Fitting a helical minibinder to FlgN

A surface made mostly of helices poses an awkward chemical problem. It offers long strips in which greasy side chains alternate with amides and charges, so a binder has to bury the hydrocarbon without stranding polar groups away from water. The target here is such a surface, on the flagellar protein FlgN from Bacillaceae, and the binder is an 82-residue miniprotein.

Target sequence: MSAETLINNLTRQYQLHESLLKNAVKKTEVLKKGDVDSLQEIMREEQKLTTTITMMEDERQTVAKAFLKKNWDGQITIADCIAAANPEAAETLKALQEQLITVIERLQNQNDLNKQLIYQSLQYVNMNLDLLQPEKETAAYGRPDEKKQPKPNKSFFDSKA

Starting binder: SVDLLPALIVANAELEKVKAADKEYIEAMEADDANSPAGKALVKKKLIELLLAQRPGLKAVLEFQNVSDEFVADMRRKLFGN

A model of the two together, with the target as the first chain:
């Protein structure tokens, strides 16, 4: 009974992680284009997916503890479940483990790329500021403070008036 | 934090869009005296202001990405033990 419940949980977790990967691939394209509205939607969807995956993983731990009849202080891995399962269930669980390893490795790689793109944008801004303000004594425009910060919302409002 | 409104100008291409939509920057660039020392100083000032406006947003998006990285690493540890 609990082996089927565990298999169903991991199947759903794989589907959710695949959706998270597709979302991370979309984020890469949106970052390259600077599409702000799409980025907001992608990040909202990401939070929804990660919340759901967290719930599914908490359920997996509960089911796995009941399946193994262990009182653990730590986490129960997929490998622990494979070792305790009958041969047919173990074969299915091993296939799911391999699928999850693959999608999580691809997620880590995609997230690394997305982080580099975000960091490059920040570096671009900082480098241009350094070129425009090389020294305090030579710059007419001093260090930023709240009164000297640009007002992007006000600028857009003014341009539309 | 996932409040992205100040955060949403992330890519190099987005700065060009912000410049093209900013009335004060466009007016400074199109002024009759834009090539004078005073005109060049005004354009430089507006560009600095636009660049400074990008930093809080980019930092917030970067922090969100750090949380995303930590989530995937945590799931790896829970599922596989490493």

Every structure and every effect on binding described here is computed, and none is measured.

In the starting model, the binder's second helix makes most of the contacts, running from the target's L132 past I118 and I53 to I78, while the first helix touches more lightly. Each round makes one or more substitutions in the running best, which at first is the starting binder.

Round 1. Q: Sort the combination of L4V, K17R and F64Y into one of three bins: stronger binder, weaker binder or no change. A: Weaker binder, as predicted. The binder's F64 lies against the target's M43, E46 and Q47. Tyrosine keeps M43 and hydrogen-bonds to its backbone, but gives up the other two. Shortening the binder's L4 also takes it off M43, while position 17 only grazes the target with either side chain. Thinner packing around M43 may be the cost, though no one substitution can be blamed.

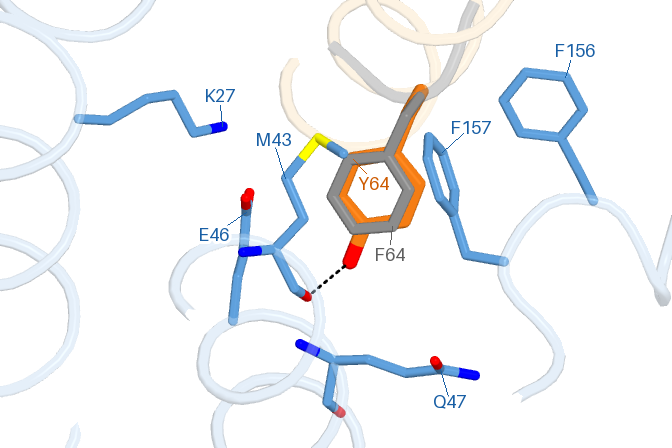
F64Y near the target's M43, E46 and Q47, with the old side chain in gray, the new one in orange and target residues in blue. Throughout, dashed lines are the polar contacts of just the one model drawn; the discussion ignores those that don't recur across predictions.

Round 2. Q: Imagine a binder that differs from the running best only by A13Q, L47I and S68N. How would its affinity compare? A: Predicted affinity is roughly unchanged, so the starting binder stays. Binder position 13 has no lasting contact either way, isoleucine meets the target's L132 as leucine does, and asparagine inherits serine's hydrogen bond to the target's E46. The pose moves and some packing elsewhere goes, but each substituted position keeps its role.

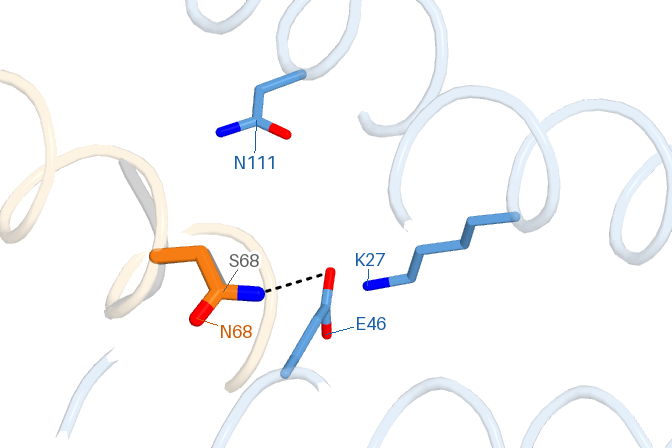
S68N with the target's K27, E46 and N111.

Round 3. Q: Could N12D, D69S and M75I weaken the interaction? A: Unlikely; they are predicted to strengthen it, and all three are carried forward. The binder's D12 hydrogen-bonds to the target's Y124, where asparagine only rests against it. D69S surrenders a salt bridge to the target's K115 but also removes a negative charge from beside its D112, which may be a worthwhile trade. I75 covers the target's I53 and E57 just as methionine does. Nearby, the binder's Q65 gains a hydrogen bond to the backbone of N111 and contact with N114. The credit belongs to the set.

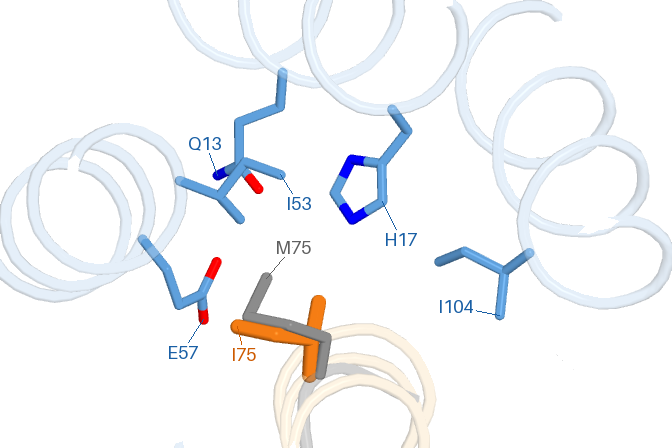
M75I among the target's H17, I53, E57 and I104.

Round 4. Q: Where do D12M, K17R and V61A belong together: stronger, weaker or unchanged? A: Much weaker, in the prediction. The binder's V61 sits against the target's M43 and I118, whereas the smaller alanine reaches only L39. M12 loses the hydrogen bond to Y124 and, in a shifted pose, lies on the target's V125, N128 and L129. R17 finds no steady partner. Both an underfilled hydrophobic patch and the missing aspartate are plausible causes.

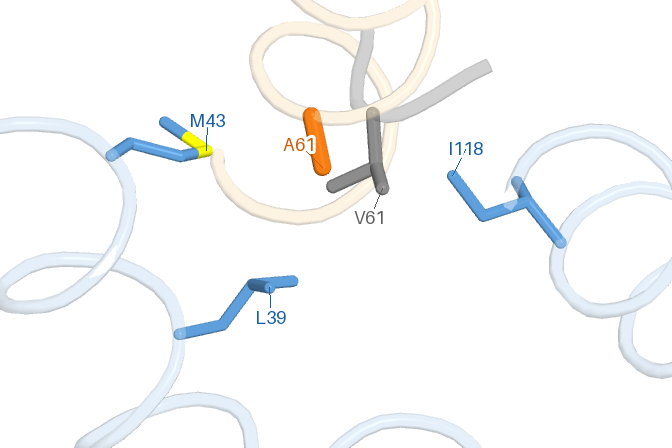
V61A beside the target's L39, M43 and I118.

Round 5. Q: Picture the running best with D12S, L52F and G81L. How does its affinity compare? A: Predicted affinity is far lower, and the model cannot place this binder with confidence. In the running best, D12 bonds to the target's Y124, L52 rests on its L129, and G81 just brushes its T77. The substitutions remove a charge and add bulk in two places, but without a reliable structure the contacts cannot explain the drop.

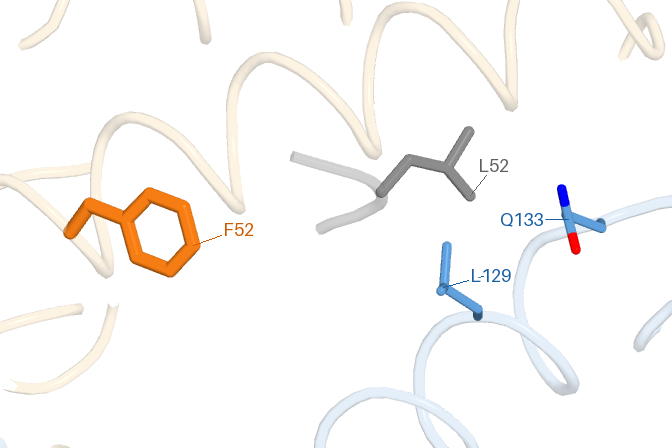
L52F near the target's L129 and Q133, with the variant laid onto the earlier design's pose.

Round 6. Q: Could L79Y loosen the binder's hold? A: Unlikely; predicted binding stays similar, and leucine is kept. Both side chains touch the target's I78, with the same backbone-to-backbone hydrogen bond. Tyrosine leaves the target's R60, hydrogen-bonds to Q13 and H17, and reaches E57, L100 and I104. Meanwhile the binder's F80 loses I78 and I104, and its R76 loses a hydrogen bond to Q108. The larger ring seems to gain at its neighbours' expense.

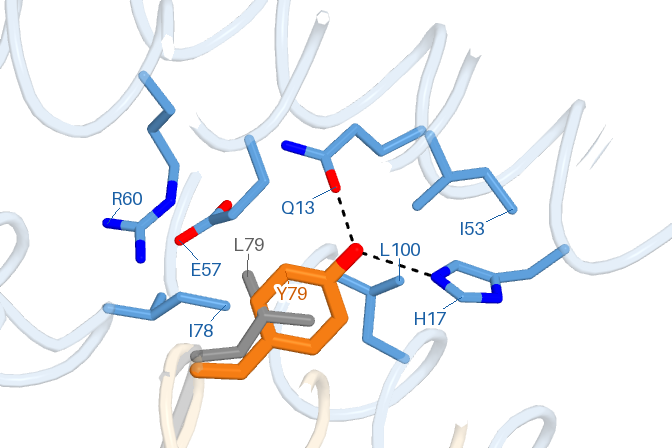
L79Y among the target's Q13, H17, E57, R60, I78 and L100.

Round 7. Q: Which bin takes D12Y: stronger binder, weaker binder or no change? A: Weaker binder, by a large predicted margin. Aspartate's hydrogen bond to the target's Y124 gives way to tyrosine packing on L129 and L132. The pose shifts, and the binder's K44 leaves L132 for a salt bridge with the target's D130. This substitution comes alone, so position 12 clearly matters in the model. A short acidic side chain may help set where the first helix lies, in a way that a large ring does not.

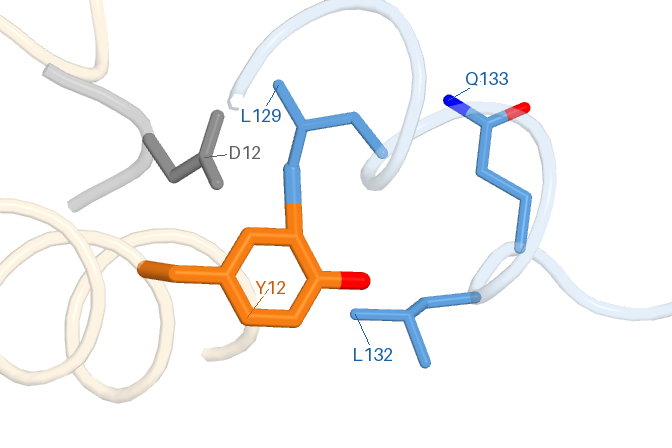
D12Y by the target's L129, L132 and Q133, with the old binder laid onto the new pose.

Round 8. Q: Suppose a binder differs only by L15E, F71L and L79I. What happens to affinity? A: It is predicted to be comparable, and the running best stays. Binder position 15 moves from the target's Y124 to V36 and Q40, bringing its new charge uncomfortably near D37. L71 keeps the target's T50 but loses I53, and I79 holds I78 but loses R60. In the altered pose, the binder's L4 picks up Q47 and T50 and its L8 picks up M43, which may offset those losses.

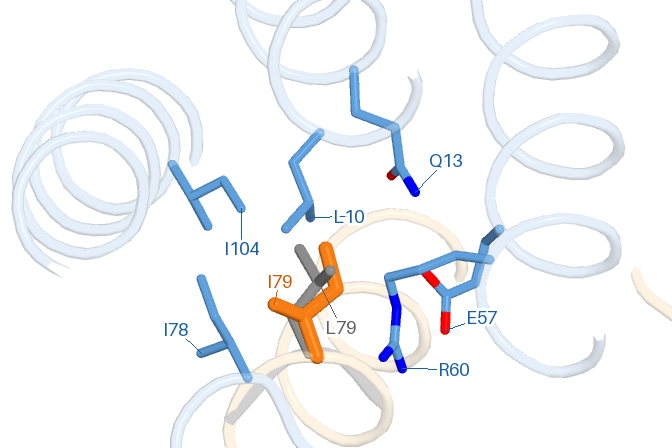
L79I with the target's Q13, E57, R60 and I78.

Round 9. Q: Might R55F weaken the interaction? A: Unlikely; it is expected to stay about the same, so arginine remains. The binder's R55 lies along the target's V125 and L129 and hydrogen-bonds to N126. Phenylalanine loses that bond but touches all three, plus L122 and P144, while the binder's V61 slips off M43. Arginine's long carbon chain may already supply much of the packing that a ring offers here.

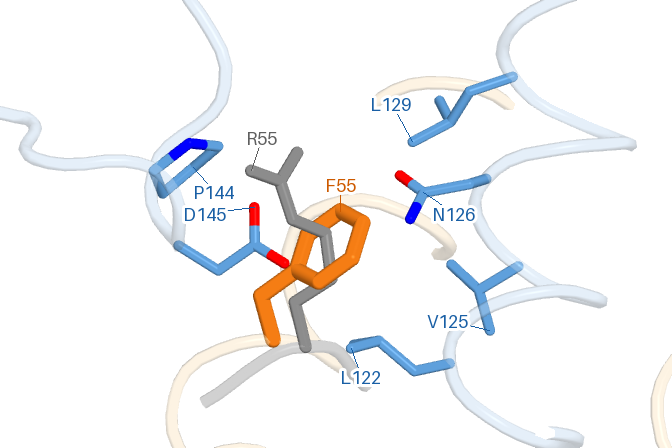
R55F against the target's L122, V125, N126, L129 and P144.

Round 10. Q: Sort V10N: stronger binder, weaker binder or no change? A: The prediction is a weaker binder. The binder's V10 hardly meets the target's K32, and asparagine has no steady contact, so the local interface explains little. Farther away, the binder's R55 comes off V125 and L129. A polar side chain here may disturb how the binder's own helices sit, though that is conjecture.

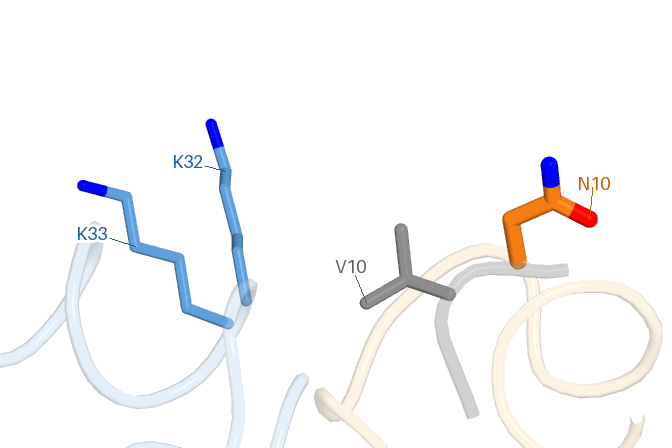
V10N near the target's K32 and K33.

Round 11. Q: Imagine the running best with only S69Y. How would its affinity compare? A: Far lower, by the computation. Serine sits lightly beside the target's N111 and D112, whereas tyrosine presses on D112. The pose changes, with the binder's L15 leaving Y124 and its L5 meeting K32 and K33. A bulky ring probably fits poorly at this polar spot.

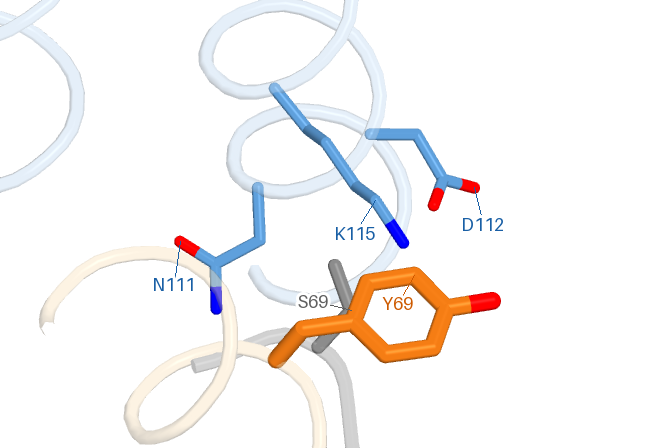
S69Y beside the target's N111, D112 and K115.

Round 12. Q: Could V10K, D12L and I75M weaken binding? A: Yes, they are predicted to weaken it greatly. The binder's K10 has no stable partner, and in a shifted pose its L12 touches the target's N128 in place of the bond to Y124. M75 meets the same I53 and E57 as isoleucine. Rounds 7 and 10 make positions 12 and 10 the likelier culprits, although this combination cannot separate them.

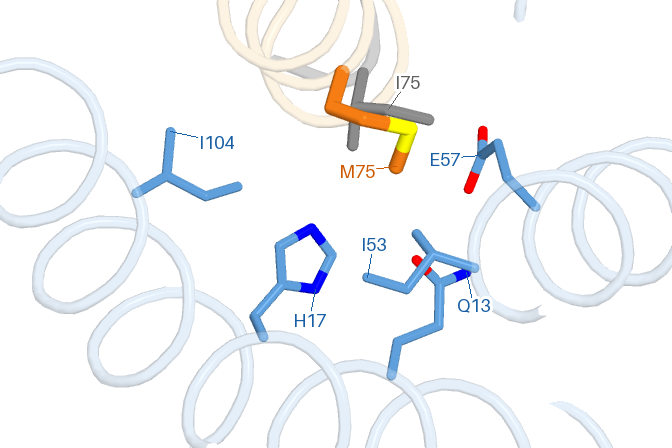
I75M among the target's H17, I53, E57 and I104.

Round 13. Q: Stronger, weaker or unchanged: which bin fits S69D, F71H and I75L? A: Weaker, and the predicted fall is large. The binder's D69 regains the salt bridge to the target's K115, along with the like charge next to D112. H71 keeps T50 but loses I53, and L75 adds the target's H17 to its contacts. The pose moves, and the binder's Q65 lets go of N111 and N114. Leucine at 71 also loses I53 in round 8 with no net cost, so histidine's polarity or the returning charge may matter more than that contact.

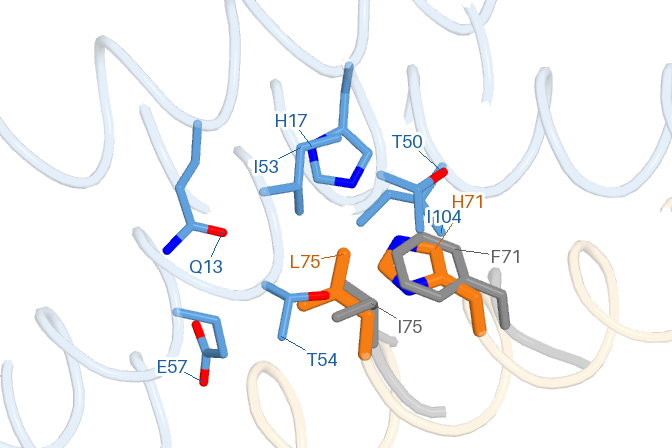
I75L and F71H with the target's H17, T50, I53 and E57.

Round 14. Q: Consider a version with I48L, L51F and Q54R. How does its affinity compare? A: Predicted affinity is much lower. The binder's I48, L51 and Q54 together cover the target's helix from V125 to Q133. After the substitutions the pose shifts: L48 meets the target's F157 instead, F51 keeps V125 but loses N128 and L129, and R54 has no regular contact. This stretch appears sensitive to side-chain shape, though the individual effects are unknown.

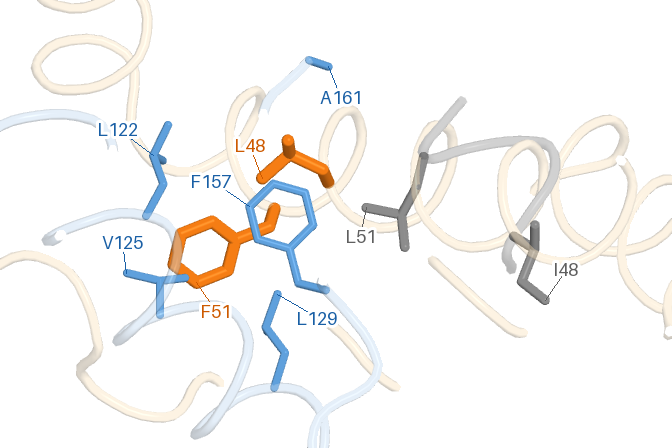
L51F and I48L near the target's V125, L129 and F157, with the old binder laid onto the new pose.

Round 15. Q: Could L47M weaken the interaction? A: Unlikely; it is predicted to strengthen it greatly, and it becomes the running best. Leucine and methionine both rest on the target's L132, so that contact does not explain the gain. The pose shifts, and the binder's L4 now lies on the target's E46, Q47 and T50. Its D12 and L15 leave Y124, with D12 forming a salt bridge to the target's R44. Unbranched, flexible methionine may allow a seating that leucine and isoleucine favor less. The binder's K44 also loses its hydrogen bond to L132, so neither that bond nor the Y124 contacts, lost in several weaker variants too, can be essential.

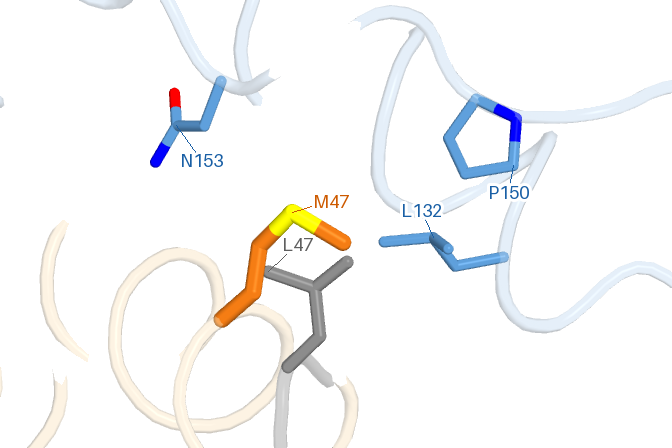
L47M with the target's L132, P150 and N153.

The best design overall carries N12D, L47M, D69S and M75I. It is predicted to bind far better than the starting binder, with a confidently modelled interface.

Final binder: SVDLLPALIVADAELEKVKAADKEYIEAMEADDANSPAGKALVKKKMIELLLAQRPGLKAVLEFQNVSSEFVADIRRKLFGN

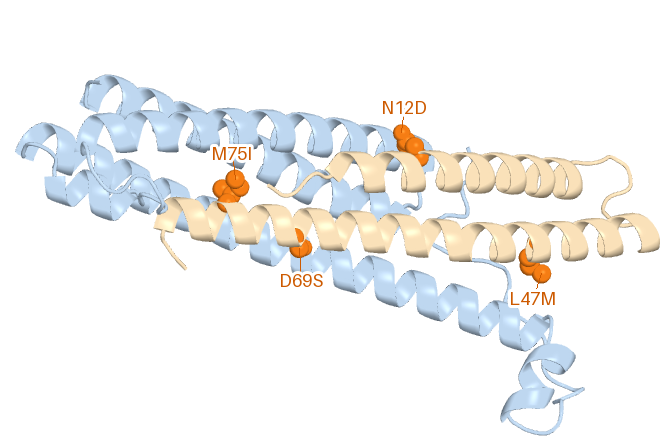
The final complex, with the target in pale blue, the binder in pale orange and the side chains that differ from the start as orange spheres.

So what does FlgN want from a binder? The predictions favor a long hydrophobic stripe on the second helix. The binder's M47, I48, L51, L52 and L58 cover the target from S121 to L132, and V61, L62 and F64 cover M43 and I118. Farther along, F71 and I75 lie on the target's I53, while L79 and F80 hold the patch around I78, L100 and I104. Polar side chains line this stripe, with the binder's Q65, N66 and S68 hydrogen-bonding to the target's K27, K115 and E46, respectively.

On the first helix, the predictions favor leucines at 4, 5, 8 and 15 along the target's V36 to T50, with D12 opposite its R44 and K19 opposite its D37. The clearest single-position preferences are methionine over leucine at binder position 47, aspartate over tyrosine at 12, serine over tyrosine at 69 and valine over asparagine at 10. Aromatic rings at 55 and 79 are tolerated but bring no predicted gain. Avoid replacing D12 or crowding the target's D112. On the weaker evidence of combined substitutions, be wary of shrinking V61, making position 71 polar, returning an acid to 69, or reshaping positions 48 to 54.